# Shaping a minibinder for an archaeal AAA lid domain

The target is an archaeal ChlI/MoxR AAA lid domain-containing protein, or one domain of it: MPLSEEHRKYALKLVSATRPKEGNIASQYLDYGASPRASIGLVLAAKARALIQGRNYVSQKDVEAMAYPVLRHRIILNFESERKGTSPDEVIEKIIGGV

The starting binder has 78 residues: SKKKRLKQARKFAKEMEELNKEDKAWQIRQIRRNSRRRGRGGRRRYRRLLRQVRRNNIGLSREFRKMLKQAEKKLKKW

The site includes a largely nonpolar helical face from target I40 to I52, a stretch from D31 to A38, and a region from P69 to E82 that is partly loop. Binder helix 1 runs along the nonpolar face toward target Y32, and helix 2 returns past target I76, H73 and P69.

All structures and binding effects here are inferred by computation, not observed. Each round makes replacements in the parent, the best binder so far.

## The helical face and neighbouring loops

Problem: What does F12I do in helix 1?

Solution: Predicted binding is essentially unchanged, and the parent stays. Isoleucine still touches target L44, K47 and A48 but loses L51, suggesting that a smaller nonpolar side chain does most of the ring's work.

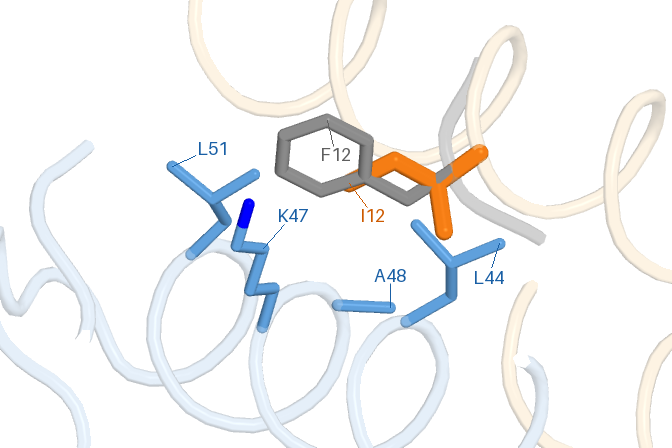
F12I beside target L44, K47, A48 and L51, with the old side chain gray, the new one orange and target residues blue. Here and below, any dashes link polar atoms that lie close in one sampled model; the text goes by what most predictions agree on, which may be fewer bonds.

Problem: How do R48F, V53E and E63K fare together in helix 2?

Solution: They are predicted to weaken binding and are dropped. In the parent, R48 forms salt bridges with target D31 and E82, V53 rests against target I76, and E63 pairs with target R72. The variant cannot be placed reliably, so disrupted charge pairing is only a plausible cause.

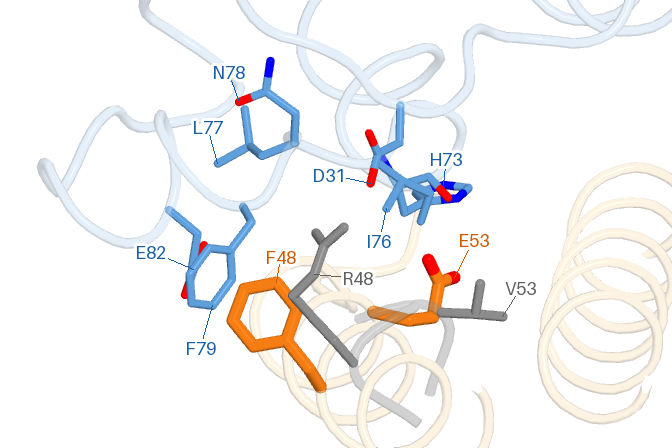
R48F and V53E with target D31, I76, L77, F79 and E82.

Problem: What follows from D23G in helix 1?

Solution: The predicted effect is neutral, so glycine is not adopted. The aspartate's hydrogen bond to target S35 and salt bridge with target R74 disappear, leaving a faint touch on S35. Those polar contacts apparently bring little net benefit.

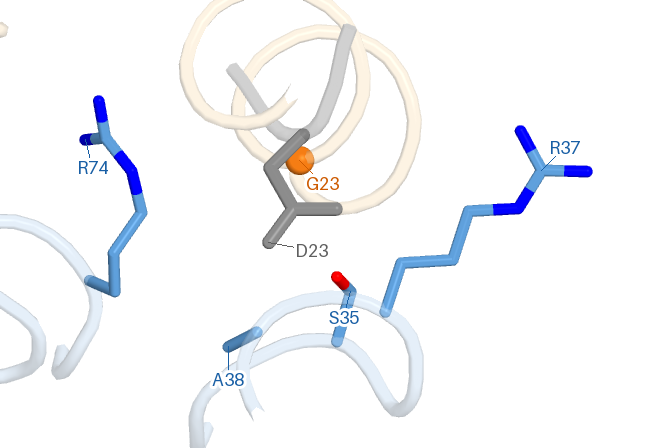
D23G near target S35, R37, A38 and R74.

Problem: Does Q52H in helix 2 make a difference?

Solution: The variant is a poorer predicted binder and is set aside. Glutamine lies against target I76 and hydrogen-bonds to the L77 backbone. A rigid ring may not reproduce that geometry, though there is no dependable pose to check.

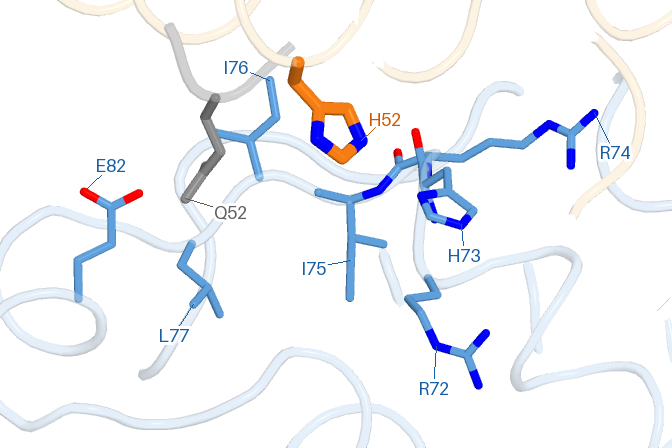
Q52H beside target R72 through L77 and E82.

Problem: What about N20Q and N34F in helix 1, with Q52F in helix 2?

Solution: The modelled interaction gets much weaker, and the parent stands. Binder N20 and Q52 originally hydrogen-bond to target R74 and the L77 backbone, respectively, while binder N34 grazes target Y32. Larger side chains may disturb both bonds, but the variant's placement is uncertain.

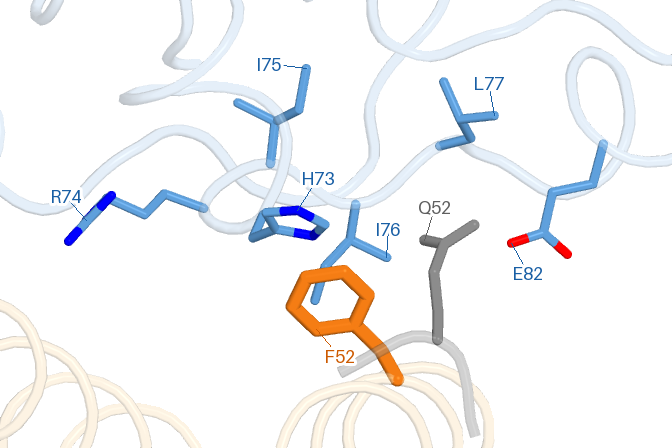
Q52F with target H73 through L77 and E82.

Problem: How does the binder respond to R5Q and Q27E in helix 1, plus R55Q in helix 2?

Solution: The set is predicted to diminish binding and is discarded. The parent's R5 touches target G54, its Q27 hydrogen-bonds to the target R74 backbone, and its R55 pairs with target E82. No trustworthy pose emerges. Possible costs are that glutamate cannot donate a hydrogen bond to a backbone carbonyl and glutamine cannot form a salt bridge.

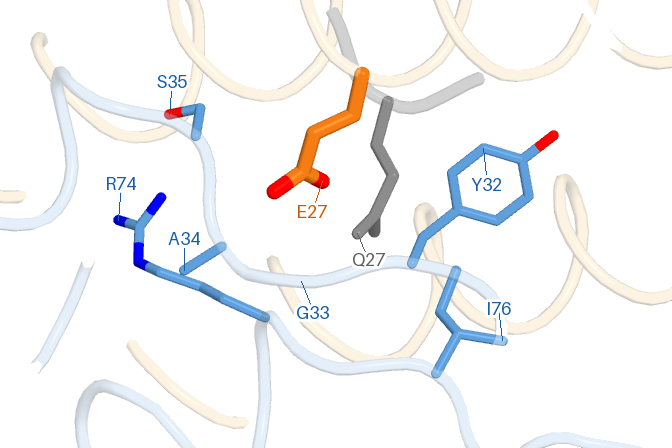
Q27E among target Y32 through S35, R74 and I76.

## Around target H73 and R74

Problem: What comes of R5K in helix 1 with L60Q in helix 2?

Solution: The pair is predicted to boost binding, and this design becomes the parent. Binder position 5 shifts from target G54 to L51, position 60 stays against target H73, and binder M67 gains contact with target P69. Either replacement could be responsible.

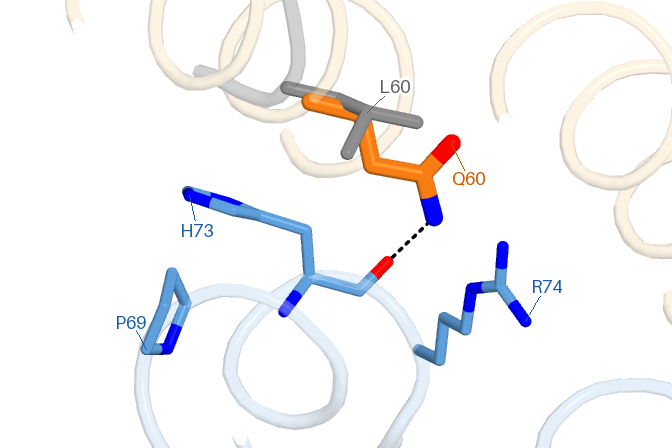
L60Q near target P69, H73 and R74.

Problem: What does D23L do in helix 1?

Solution: It is predicted to strengthen binding greatly and is carried forward. Aspartate hydrogen-bonds to target S35 and touches R74, whereas leucine nestles against target R37, A38 and R74. Since glycine makes little difference here, the gain probably comes from added nonpolar packing against the alanine and the arginine stems, beyond simply removing a charge.

Elsewhere, binder N57 and Q60 gain hydrogen bonds to target R74 and the P69 backbone, respectively, while binder R48 loses its salt bridges.

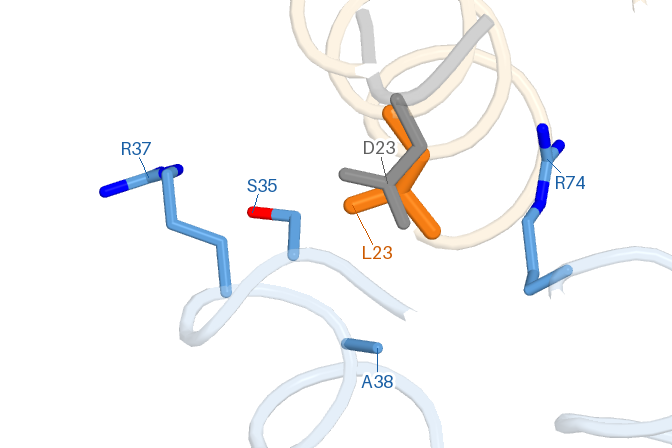
D23L among target S35, R37, A38 and R74.

Problem: What happens with E15Q in helix 1, and R45Q and E63S in helix 2?

Solution: The predicted effect is strongly negative, so none is kept. Binder position 15 still touches target L44, but the salt bridges from binder R45 to target D31 and from binder E63 to target R72 vanish. Serine also loses the hydrogen bond to target H73, perhaps because it is too short. The individual costs cannot be separated.

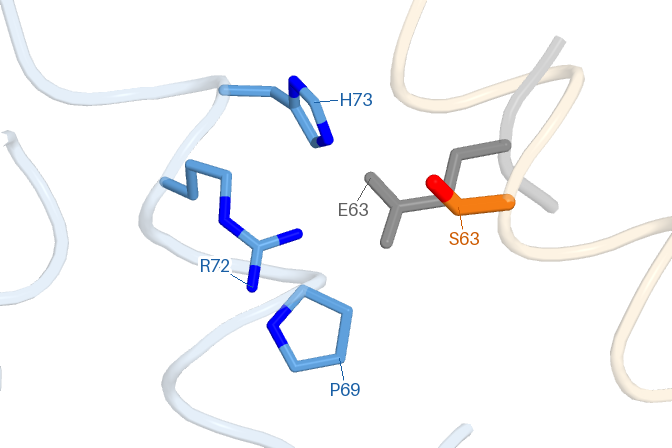
E63S beside target P69, R72 and H73.

Problem: Does N57T in helix 2 matter?

Solution: The modelled interaction holds about steady, and the parent is retained. Asparagine hydrogen-bonds to target R74, which threonine only brushes, so that bond seems dispensable.

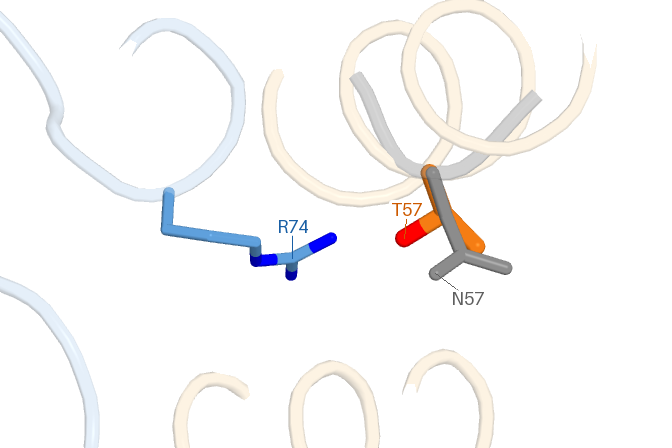
N57T with target R74.

## From target I40 across to P69

Problem: How do E15K and L19F in helix 1 combine with R45M in helix 2?

Solution: The result is a much poorer predicted binder and is dropped. Binder position 15 stays on target L44, and phenylalanine extends leucine's contact with target I40 to G41 and L44. Methionine loses the salt bridge to target D31. Altered charges or crowding by the ring might outweigh the added contacts.

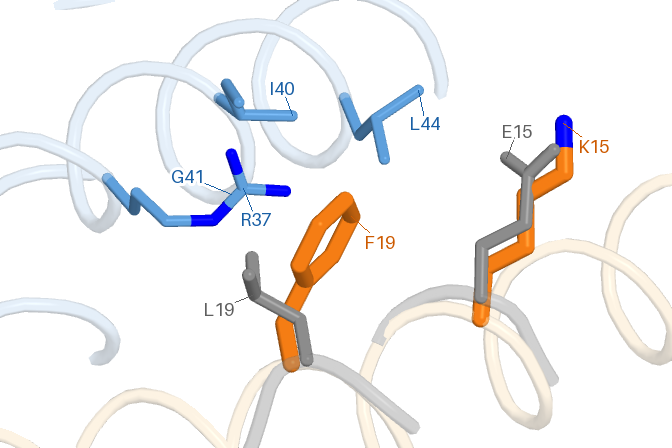
L19F and E15K near target R37, I40, G41 and L44.

Problem: What does L19Q do alone in helix 1?

Solution: It is predicted to weaken binding, so leucine stays. Both side chains touch target I40, but a polar amide probably suits that nonpolar partner less well. Other contacts shift too, with binder M16 moving from target G41 to A45.

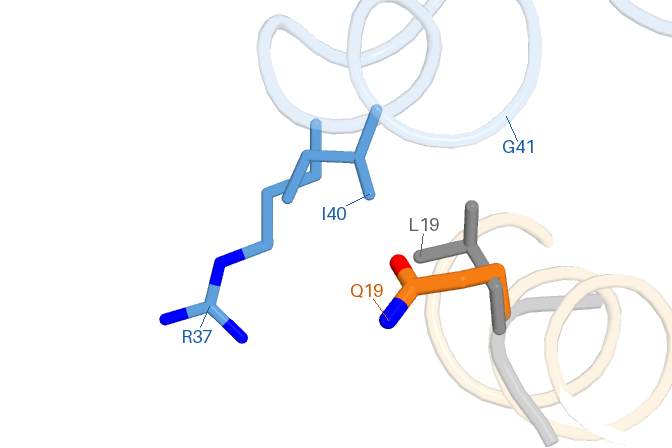
L19Q beside target R37, I40 and G41.

Problem: What is the effect of E63K and F64L in helix 2?

Solution: The modelled interaction gets far weaker, and neither is adopted. Lysine keeps contact with target P69 but loses glutamate's bonds to target R72 and H73, and may be repelled by the arginine. Binder position 64 moves from target P69 and V70 to A45, A48 and M66, suggesting that the binder sits differently.

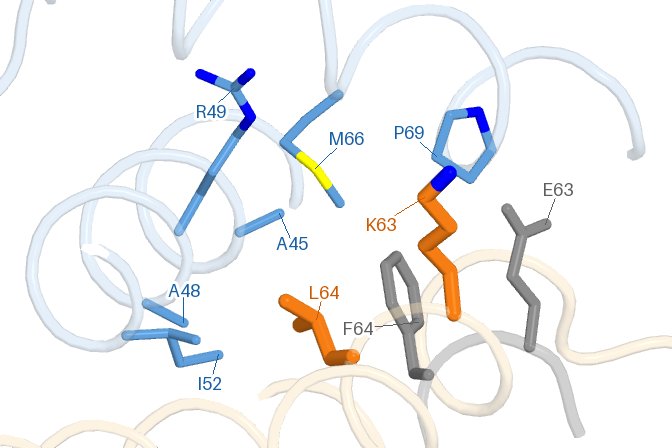
F64L and E63K near target A45, A48, M66 and P69, with the old binder laid onto the new pose.

## Target Y32 and the L44 to I52 face

Problem: What results from N34D in helix 1, with Q52K and F64Y in helix 2?

Solution: This is a better predicted binder and becomes the parent. Aspartate adds a hydrogen bond to the existing contact with target Y32. Binder Q52 has no stable contact by this stage, whereas lysine lies along target I76 and pairs with E82. Tyrosine largely gives up phenylalanine's packing on target P69 and V70. The new polar bonds may explain the gain, but no replacement is tested alone.

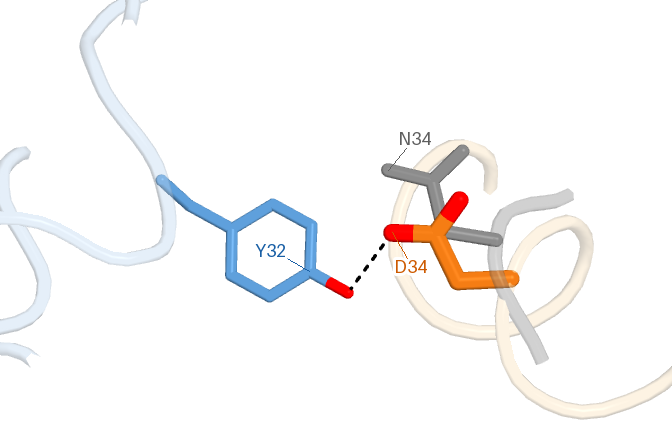
N34D beside target Y32.

Problem: How do F12L and E15Q in helix 1 fare with K74M in helix 2?

Solution: The predicted effect is negative, leaving the parent in place. Binder position 12 keeps target K47 and A48 but loses L44, which binder position 15 still touches. Methionine scarcely reaches target I52, where lysine had rested. Thinner packing along this face is one possible cause.

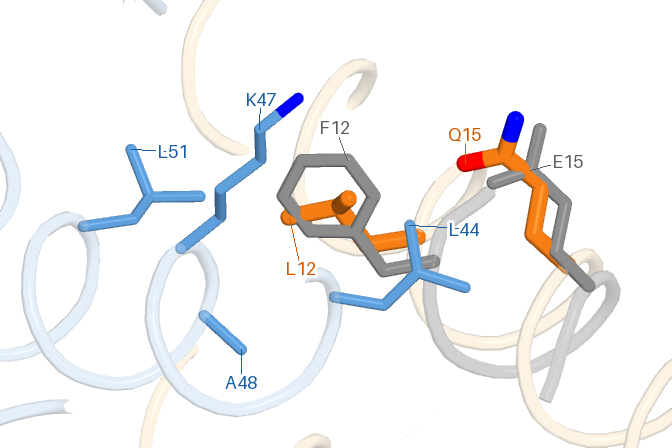
F12L and E15Q with target L44, K47, A48 and L51.

Problem: What about N20E in helix 1 with A71Y in helix 2?

Solution: They are predicted to diminish binding sharply and are discarded. Glutamate loses asparagine's hydrogen bond to target R74 despite its complementary charge. Tyrosine touches target I52 as alanine does, but its bulk may displace the binder, as hydrogen bonds to target Y32, G33 and P69 also disappear. Either change could contribute.

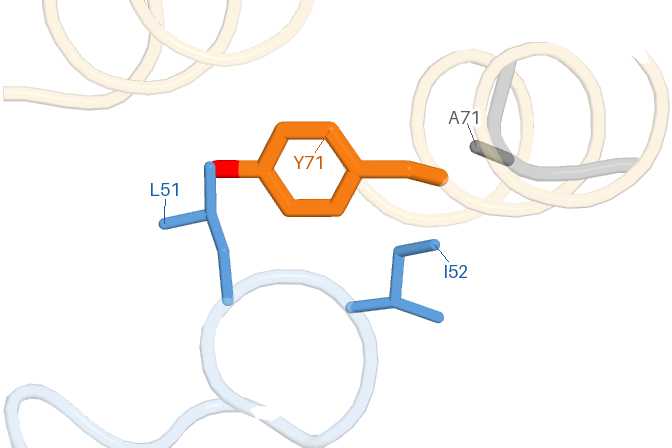
A71Y near target L51 and I52.

## The whole interface

The best design carries R5K, D23L, N34D, Q52K, L60Q and F64Y. It is a far better predicted binder than the start, with a confidently modelled interface.

Its sequence is: SKKKKLKQARKFAKEMEELNKELKAWQIRQIRRDSRRRGRGGRRRYRRLLRKVRRNNIGQSREYRKMLKQAEKKLKKW

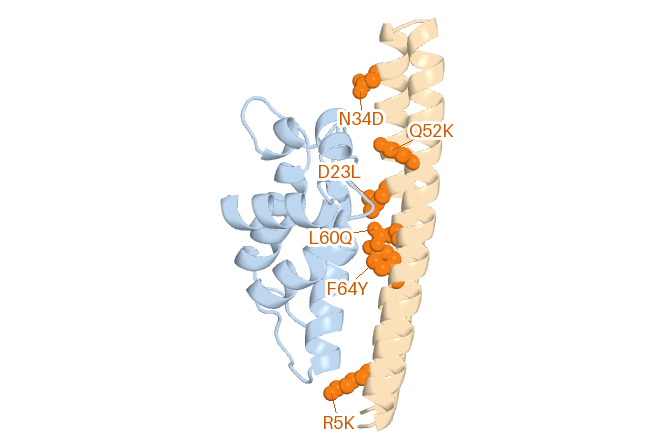
The final complex, with the target pale blue, the binder pale orange and side chains that differ from the start as orange spheres.

The predictions most clearly favor nonpolar packing from helix 1: leucine at binder position 23 against target R37, A38 and R74, and leucine at 19 against target I40. Binder position 12 accepts phenylalanine or isoleucine on the target's helical face.

Around this packing, they favor particular polar partners, although the evidence comes from combined replacements. These are binder N20 for target R74, binder Q27 for the target's loop backbone, binder E63 for target R72 and H73, binder D34 for target Y32, and binder K52 for target I76 and E82.

The predictions disfavor glutamine at binder position 19 and histidine at 52. Less specifically, they disfavor combinations that replace binder E15, N20, R45 or E63, or that put aromatic rings at 19, 48, 52 or 71. A modelled hydrogen bond is not always worth preserving: the one at binder position 57 appears expendable, and trading the one at 23 for nonpolar packing gives the largest predicted gain.